Substitutions in a minibinder for a PTS sugar transporter subunit IIB

The target, subunit IIB of a PTS sugar transporter from Lactobacillales: MKKILVMCGTGIATSTVVANRIKEYLNKQGLGNNVSISHASISEKMSSLDDYDIILSTTVVPAGIKDKVISAVPLLTGVNAEQVYQEIAKRVKEQ

The starting binder, a helical protein of 83 residues: DQDDDADRFEFIQRLFDAALEALQAVITRIRRRGRDDSDRYRKLAALDLRQFEEDFEFAKNAGDEDAAEQFEELFEAFKAIID

Co-folded model of the target and the binder:
């Protein structure tokens, strides 16, 4: 079971959209039962990022956590979205 | 000083969020309308892009290079949608 977090800035609608798109993609890949997807604001989750296996953000993140976070912007815009979906699926399959 | 840095980052984040919201509104409108008004929407998106470029330059001049790199991703998405 992989725990996925989608963080947002001031607008929670973007993380909800992203979470739904990720779940839909993983379901089509047969991985939907392997994941738990949460979404929250960055301010709520900055101190608990280590609780999650895969972390995405729809907004800018501080430099100190940038290496831990995948940008979710491509999943919102459709520009290079497949590369991001494939990276998520790859990490879901890892031990 | 750390409080000033956190306030500056939060402001930069708000600029990013506003730009993303504008881009999503443009994307939604183009997709719902098809091509019948595409030139009009491209002109509106170009105005939004100009405002975004001003906000992006502000973030770069505020000295947060990692934030500026993340803005560049959003800027490239704007350009791809306008084209």
């Amino acid at each position: 079971m992989k725990k996925i977090l989608v963080m947002c800035g001031t607008g929670i609608a973007t993380s909800t959209v992203v979470a739904n798109r990720i779940k839909e993609y993983l379901n089509k890949q047969g991985l939907g039962n392997n994941v738990s997807i949460s979404h929250a604001s960055i301010s709520e989750k900055m101190s608990s990022l280590d609780d999650y296996d895969i972390i995405l953000s729809t907004t800018v993140v501080p430099a100190g956590i940038k290496d831990k976070v995948i940008s979710a912007v491509p999943l919102l815009t459709g520009v290079n979205a497949e590369q991001v979906y494939q990276e998520i699926a790859k990490r879901v399959k890892e031990q | 000083d750390q409080d000033d840095d956190a306030d500056r980052f939060e402001f930069i984040q708000r600029l990013f969020d506003a730009a993303l919201e504008a881009l999503q509104a443009v994307i939604t409108r183009i997709r719902r309308r098809g091509r019948d008004d595409s030139d009009r929407y491209r002109k509106l998106a170009a105005l939004d892009l100009r405002q975004f470029e001003e906000d992006f330059e502000f973030a770069k001049n505020a000295g947060d290079e990692d934030a500026a790199e993340q803005f560049e991703e959003l800027f490239e998405a704007f350009k791809a949608i306008i084209d």

The site centers on a target loop running from Thr58 to Ala63, including Thr59, Val60, Val61 and Pro62. Around it lie the target's Thr10, Lys66 and a largely nonpolar stretch of Val73, Leu76, Thr77 and Val79. The binder faces this surface with helices 1 and 3.

All structures and outcomes here are computed rather than measured, so every effect on binding is a prediction. Each variant is made from, and compared with, the parent sequence, meaning the best design so far.

1. Is D66Y+Q70V likely to make the binder stickier toward the target? Prediction: No, likely far less sticky. In the parent's helix 3, Asp66 forms a salt bridge with target Lys66, while Gln70 lies against target Val60 and hydrogen-bonds to the Val61 backbone. Tyrosine lacks the charge and valine lacks the amide, and the modeled complex becomes unreliable. Either change could be responsible.

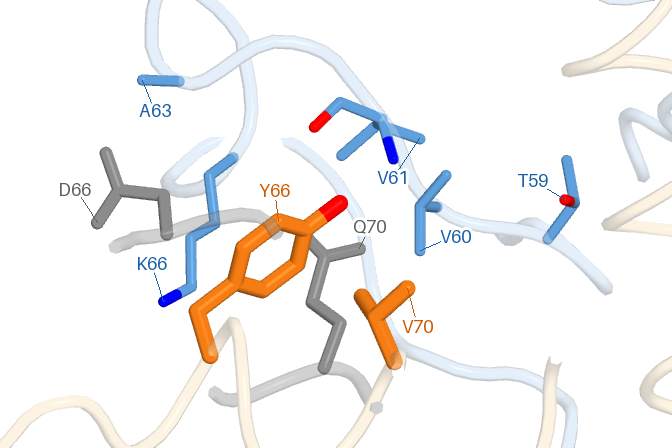
D66Y+Q70V laid onto the parent's pose near target Val60, Val61 and Lys66, with old side chains gray, new ones orange and target residues blue. The close-ups each come from a single predicted structure, whose polar contacts are dashed; some don't hold up in repeat predictions, and the text doesn't count them.

2. Is F9K+I81L an upgrade over the parent sequence for binding? Prediction: No, it's a large downgrade, with no dependable binding mode. Binder Phe9, in helix 1, covers target Val60, Val61 and Pro62, whereas binder Ile81 only grazes target Thr77 and Val79. Putting a charge on that nonpolar loop surface seems more disruptive than exchanging isoleucine for leucine.

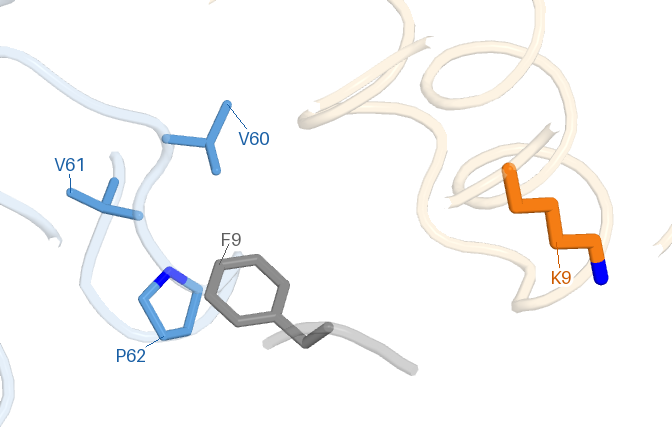
F9K laid onto the parent's pose beside target Val60, Val61 and Pro62.

3. Claim: Q70V+A77N binds better than the parent sequence. Agree or disagree? Prediction: Disagree; it binds far worse and finds no convincing position. Valine again removes the hydrogen bond from binder Gln70 to the target backbone, while asparagine adds polar bulk where binder Ala77 meets target Thr77. The substitution shared with variant 1 makes Q70V the main suspect.

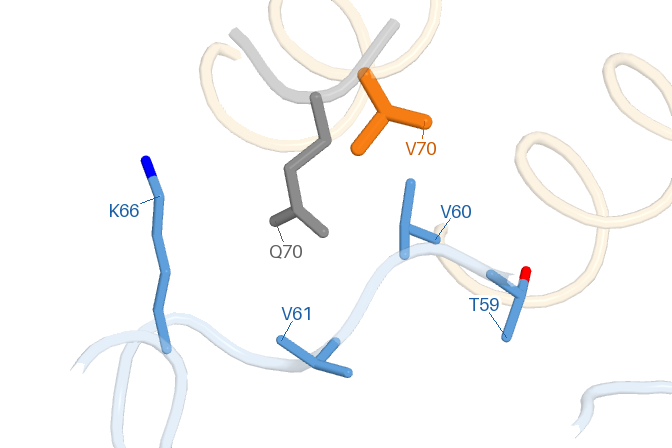
Q70V laid onto the parent's pose near target Val60, Val61 and Lys66.

4. If we make F16T+L20H, do we lose affinity? Prediction: Yes, affinity falls sharply. In helix 1, binder Phe16 rests on target Thr59, Val60 and Val73, and binder Leu20 on target Leu76. Small threonine and polar histidine probably strip much of the hydrophobic surface from the middle of the interface, and the model cannot place the binder reliably.

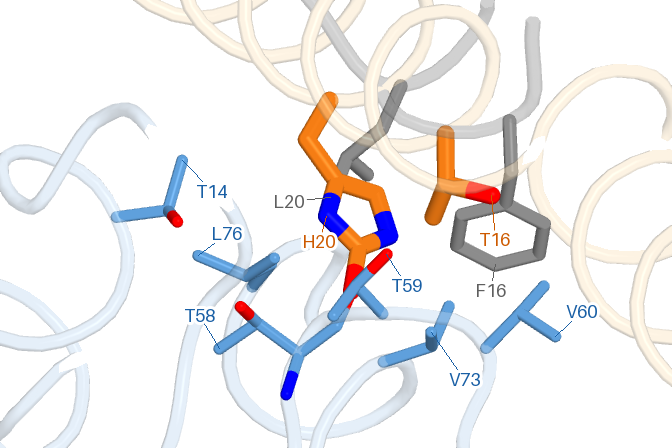
F16T+L20H near target Thr59, Val60, Val73 and Leu76.

5. Is binding lost with F16Y+D66S? Prediction: No, it's gained. Binder Tyr16 keeps the ring contacts with target Thr59, Val60 and Val73. Binder Ser66 still meets target Ala63 but gives up the salt bridge to Lys66, which therefore appears dispensable. Binder Leu23 also settles against target Thr77. Neither substitution can be credited alone, and both enter the parent sequence.

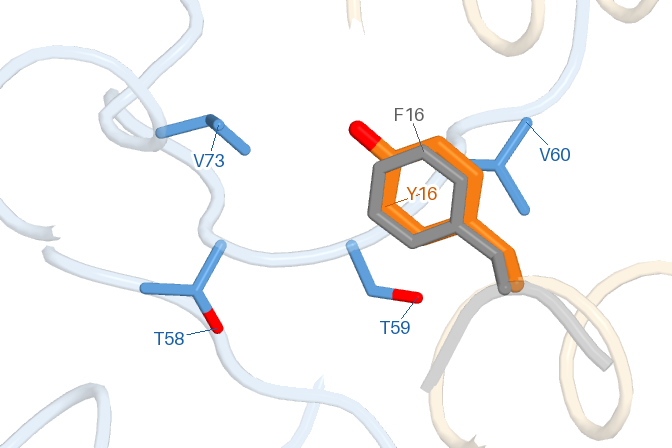
F16Y beside target Thr59, Val60 and Val73.

6. Is D17N+L74V likely to make the binder stickier? Prediction: No, likely much less sticky, with no well-defined complex. Binder Asp17, in helix 1, hydrogen-bonds to target Thr59 and to both the backbone and side chain of Thr10. Asparagine is similar in size but uncharged, with a donor replacing one acceptor, which may upset this network. Binder Leu74 only brushes target Val73, though shortening it could also matter.

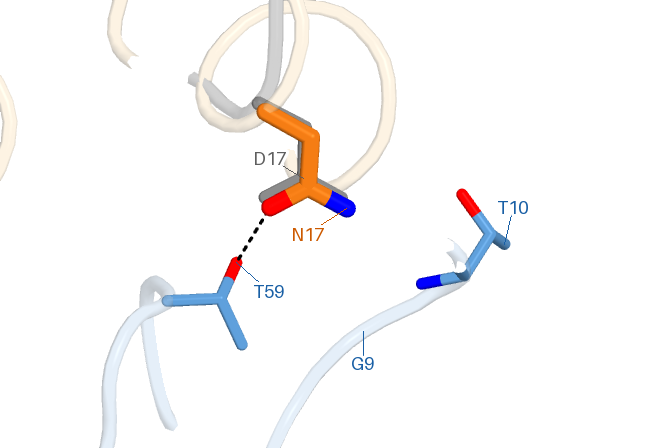
D17N near target Gly9, Thr10 and Thr59.

7. Is Q13L+D17G an upgrade over the parent sequence? Prediction: No, it's a steep downgrade, and the binder's placement becomes uncertain. Binder Gln13 lies against target Thr59 and Val60, a contact leucine might plausibly keep. Glycine, however, removes the whole side chain that bonds to target Thr10 and Thr59, and it tends to destabilize helices.

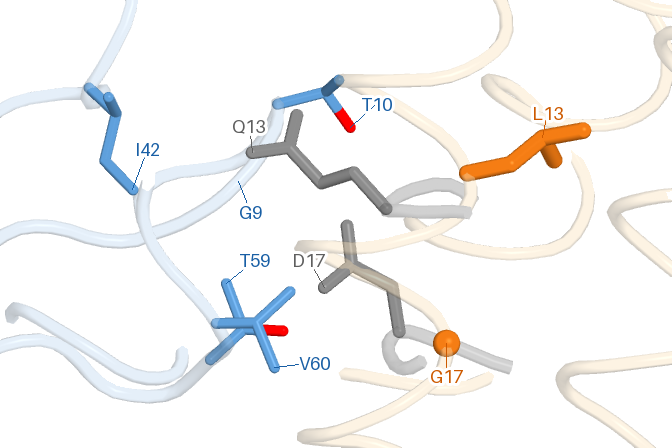
Q13L+D17G near target Thr10, Thr59 and Val60.

8. Claim: Y16F+D17L is a better binder than the parent sequence. Agree or disagree? Prediction: Disagree; it binds far worse, without a credible docked structure. Phenylalanine at binder position 16 already fits against target Thr59, Val60 and Val73 in the starting design. That points to Leu17, which cannot form the aspartate's hydrogen bonds to target Thr10 and Thr59.

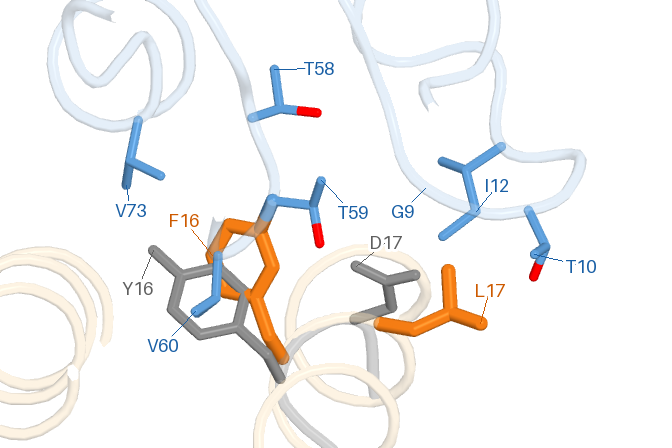
Y16F+D17L near target Thr10, Thr59, Val60 and Val73.

9. If we make I27V+E54R, do we lose affinity? Prediction: No, affinity is roughly kept. Binder Ile27 sits against target Thr77, while the shorter valine only skims Leu76. Position 54, in helix 2, has no lasting target contact with either charge. Binder Leu20 gains target Thr58, perhaps offsetting the contacts that binder Tyr16 and Ile81 lose with target Val73 and Val79. The parent sequence stays.

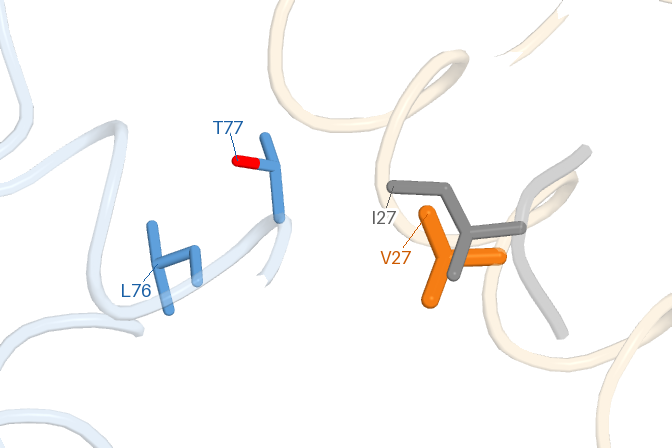
I27V beside target Leu76 and Thr77.

10. Is binding lost with D1S+D83N? Prediction: No, it's gained. These residues are the two ends of the binder, and neither touches the target consistently before or after. The pair removes two negative charges from an acidic protein, but the contacts do not explain the improvement. Both substitutions are carried forward.

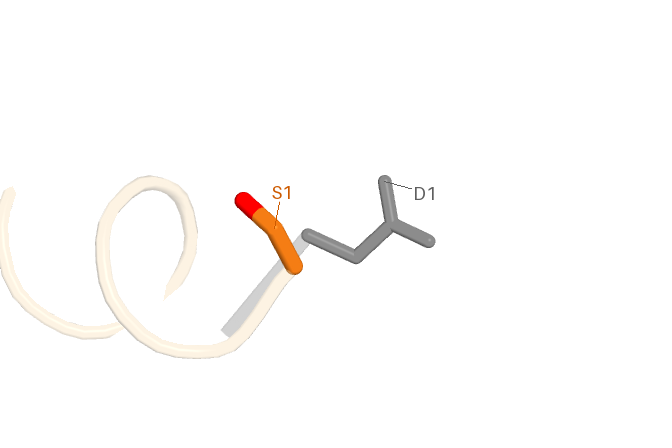
D1S, with no target residue close enough to be drawn.

11. Is L20D+Q70M likely to make the binder stickier? Prediction: No, likely far less sticky, and no stable arrangement emerges. Aspartate puts a charge where binder Leu20 meets target Val73 and Leu76. Methionine has the reach of binder Gln70 but cannot replace its hydrogen bond to the target Val61 backbone. Either mismatch could account for the drop.

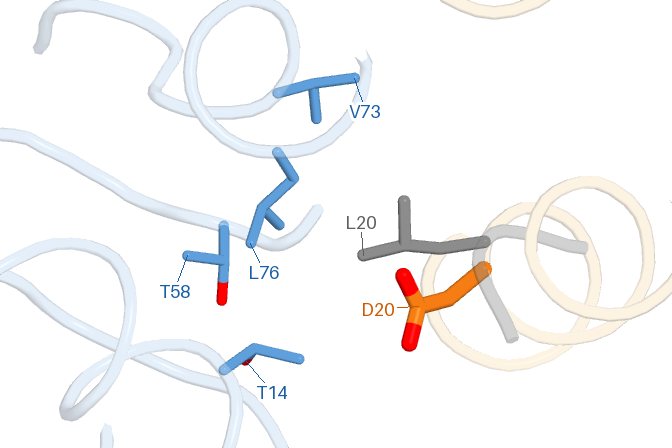
L20D laid onto the parent's pose near target Val73 and Leu76.

12. Is Q70V+A77W an upgrade over the parent sequence? Prediction: No, it's a major downgrade, with an unresolved binding mode. Binder Gln70 here lies against target Val60 and Lys66 and bonds to the Val61 backbone, which valine cannot do. Tryptophan may also crowd the spot where binder Ala77 lightly meets target Val79, but Q70V accompanies similar drops without it.

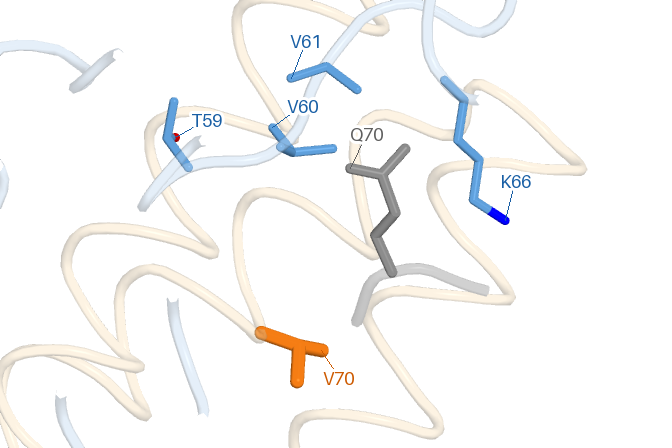
Q70V laid onto the parent's pose beside target Val60, Val61 and Lys66.

13. Claim: Y16K+E73D binds better than the parent sequence. Agree or disagree? Prediction: Disagree; it binds far worse, and the model finds no trustworthy fit. Binder Glu73 has no persistent target contact in this parent, and aspartate keeps its charge. The likelier cause is trading the binder's Tyr16 ring for a flexible, charged chain against target Thr59, Val60 and Val73.

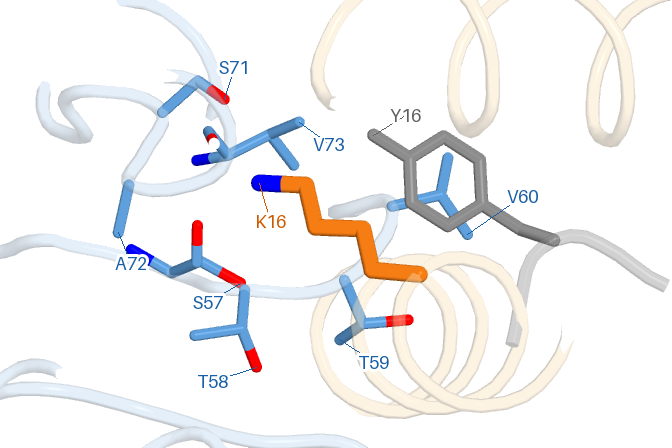
Y16K laid onto the parent's pose near target Thr59, Val60 and Val73.

14. If we make E69A+A77V, do we lose affinity? Prediction: No, affinity is about the same. Binder Ala69 drops the salt bridge to target Lys66, while binder Val77 reaches target Thr77 and Val79 more fully than alanine. Binder Leu20 and Ala80 lose contact with target Leu76 and Val79, respectively. Gains and losses may cancel, and neither substitution is kept.

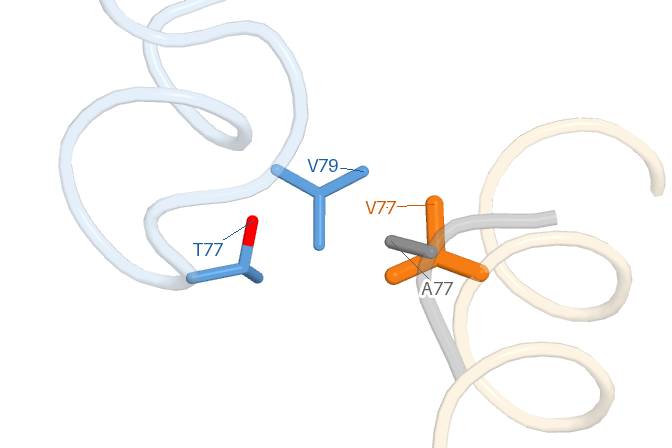
A77V beside target Thr77 and Val79.

15. Is binding lost with I12Y+A67V? Prediction: No, it's gained. Binder position 12 only grazes target Val60 as either residue, but Val67 in helix 3 turns alanine's light touch on Val60 into real packing. Binder Asp17 adds a hydrogen bond to target Thr10, while binder Arg31 loses one to the Thr77 backbone and binder Ala80 leaves target Val79. Better coverage of Val60 may contribute, and both substitutions join the parent sequence.

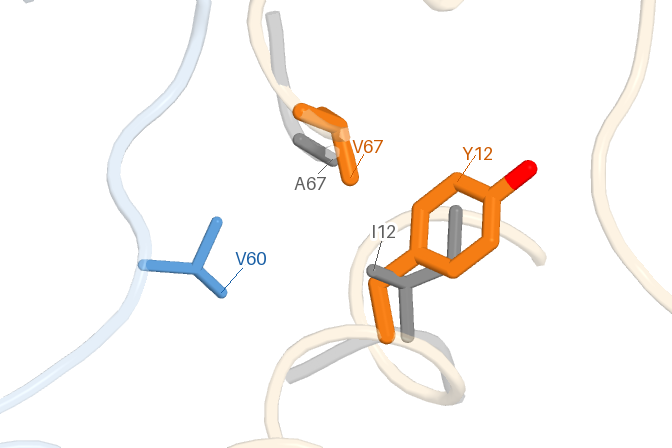
I12Y+A67V around target Val60.

16. Is F9M+F71M likely to make the binder stickier? Prediction: No, likely less sticky. Binder Met9 still covers target Val60, Val61 and Pro62, but Met71 loses phenylalanine's faint contact with Val60. Binder Gln13 and Arg31 gain hydrogen bonds to the backbones of target Val60 and Thr77. Despite these, two flexible chains may support the interface less well than two rigid rings.

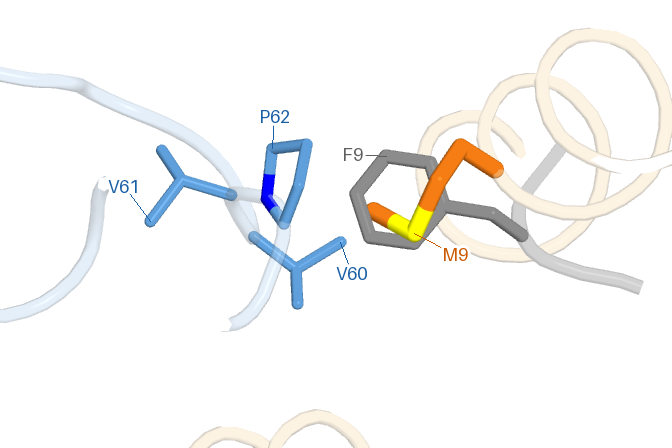
F9M against target Val60, Val61 and Pro62.

17. Is F9W+L20I an upgrade over the parent sequence? Prediction: Yes, it's an upgrade. Binder Trp9 lays a broader ring over target Val60, Val61 and Pro62, a plausible source of the gain. Binder Ile20 keeps target Leu76 but leaves Val73. Nearby contacts shift: binder Leu74 picks up target Val73 as Tyr16 releases it, binder Ile81 moves from target Val79 to Thr77, and binder Val67 loses its packing on target Val60. Binder Arg31 also approaches the like-charged target Arg21. Both substitutions are carried forward.

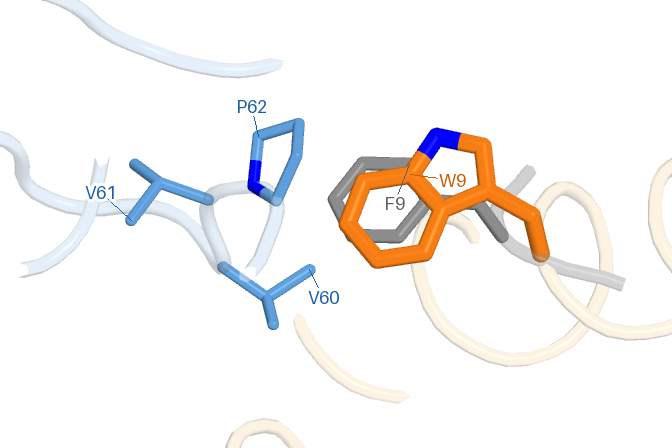
F9W against target Val60, Val61 and Pro62.

18. Claim: I27V+F78N is a better binder than the parent sequence. Agree or disagree? Prediction: Disagree; it binds far worse. Binder Val27 keeps only a slight contact with target Thr77, and position 78 has no regular target contact as either residue. Since I27V is tolerated in variant 9, F78N is the stronger suspect, possibly because phenylalanine helps hold the binder's helices together.

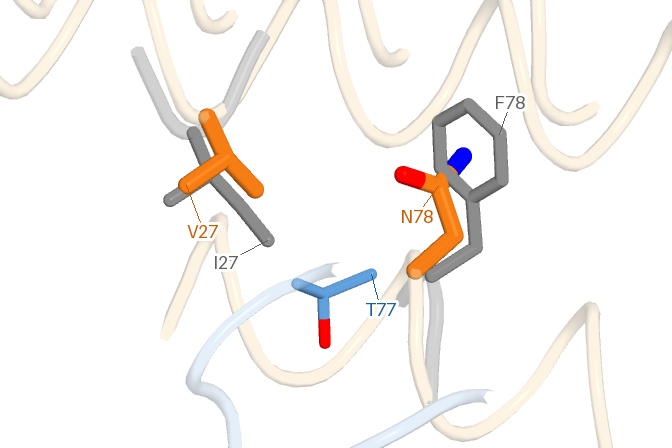
I27V+F78N with target Thr77, the parent binder laid onto the variant's pose.

The best design is variant 17, which carries D1S+F9W+I12Y+F16Y+L20I+D66S+A67V+D83N. It has a confidently modeled interface and is predicted to bind far better than the starting binder.

Its sequence: SQDDDADRWEFYQRLYDAAIEALQAVITRIRRRGRDDSDRYRKLAALDLRQFEEDFEFAKNAGDESVAEQFEELFEAFKAIIN

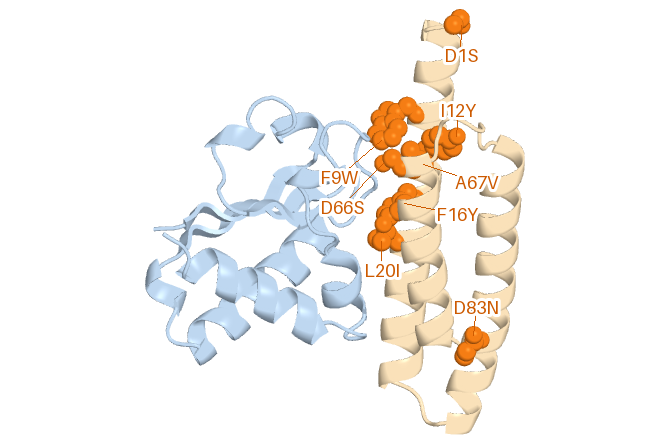
The whole final complex, with the target pale blue, the binder pale orange and side chains that differ from the start as orange spheres.

What does this target want from a binder? The predictions favor nonpolar coverage anchored by hydrogen bonds, though every inference rests on paired substitutions. They favor a large aromatic at binder position 9 over target Val60, Val61 and Pro62, and another at 16 against Thr59 and Val60. Leucine or isoleucine at binder position 20 suits target Leu76, while binder Leu23, Ile27, Leu74 and Ile81 cover target Thr77 and Val73.

The favored polar anchors are binder Asp17, bonding to target Thr10 and Thr59, and binder Gln70, bonding to the target Val61 backbone. Every variant that replaces either is predicted to bind far worse. The salt bridges to target Lys66 appear more negotiable. The predictions argue against charged side chains at binder positions 9, 16 and 20, against small or polar replacements for the ring at 16 and the aliphatic chain at 20, and against making binder Phe78 polar, even though it has no steady contact with the target.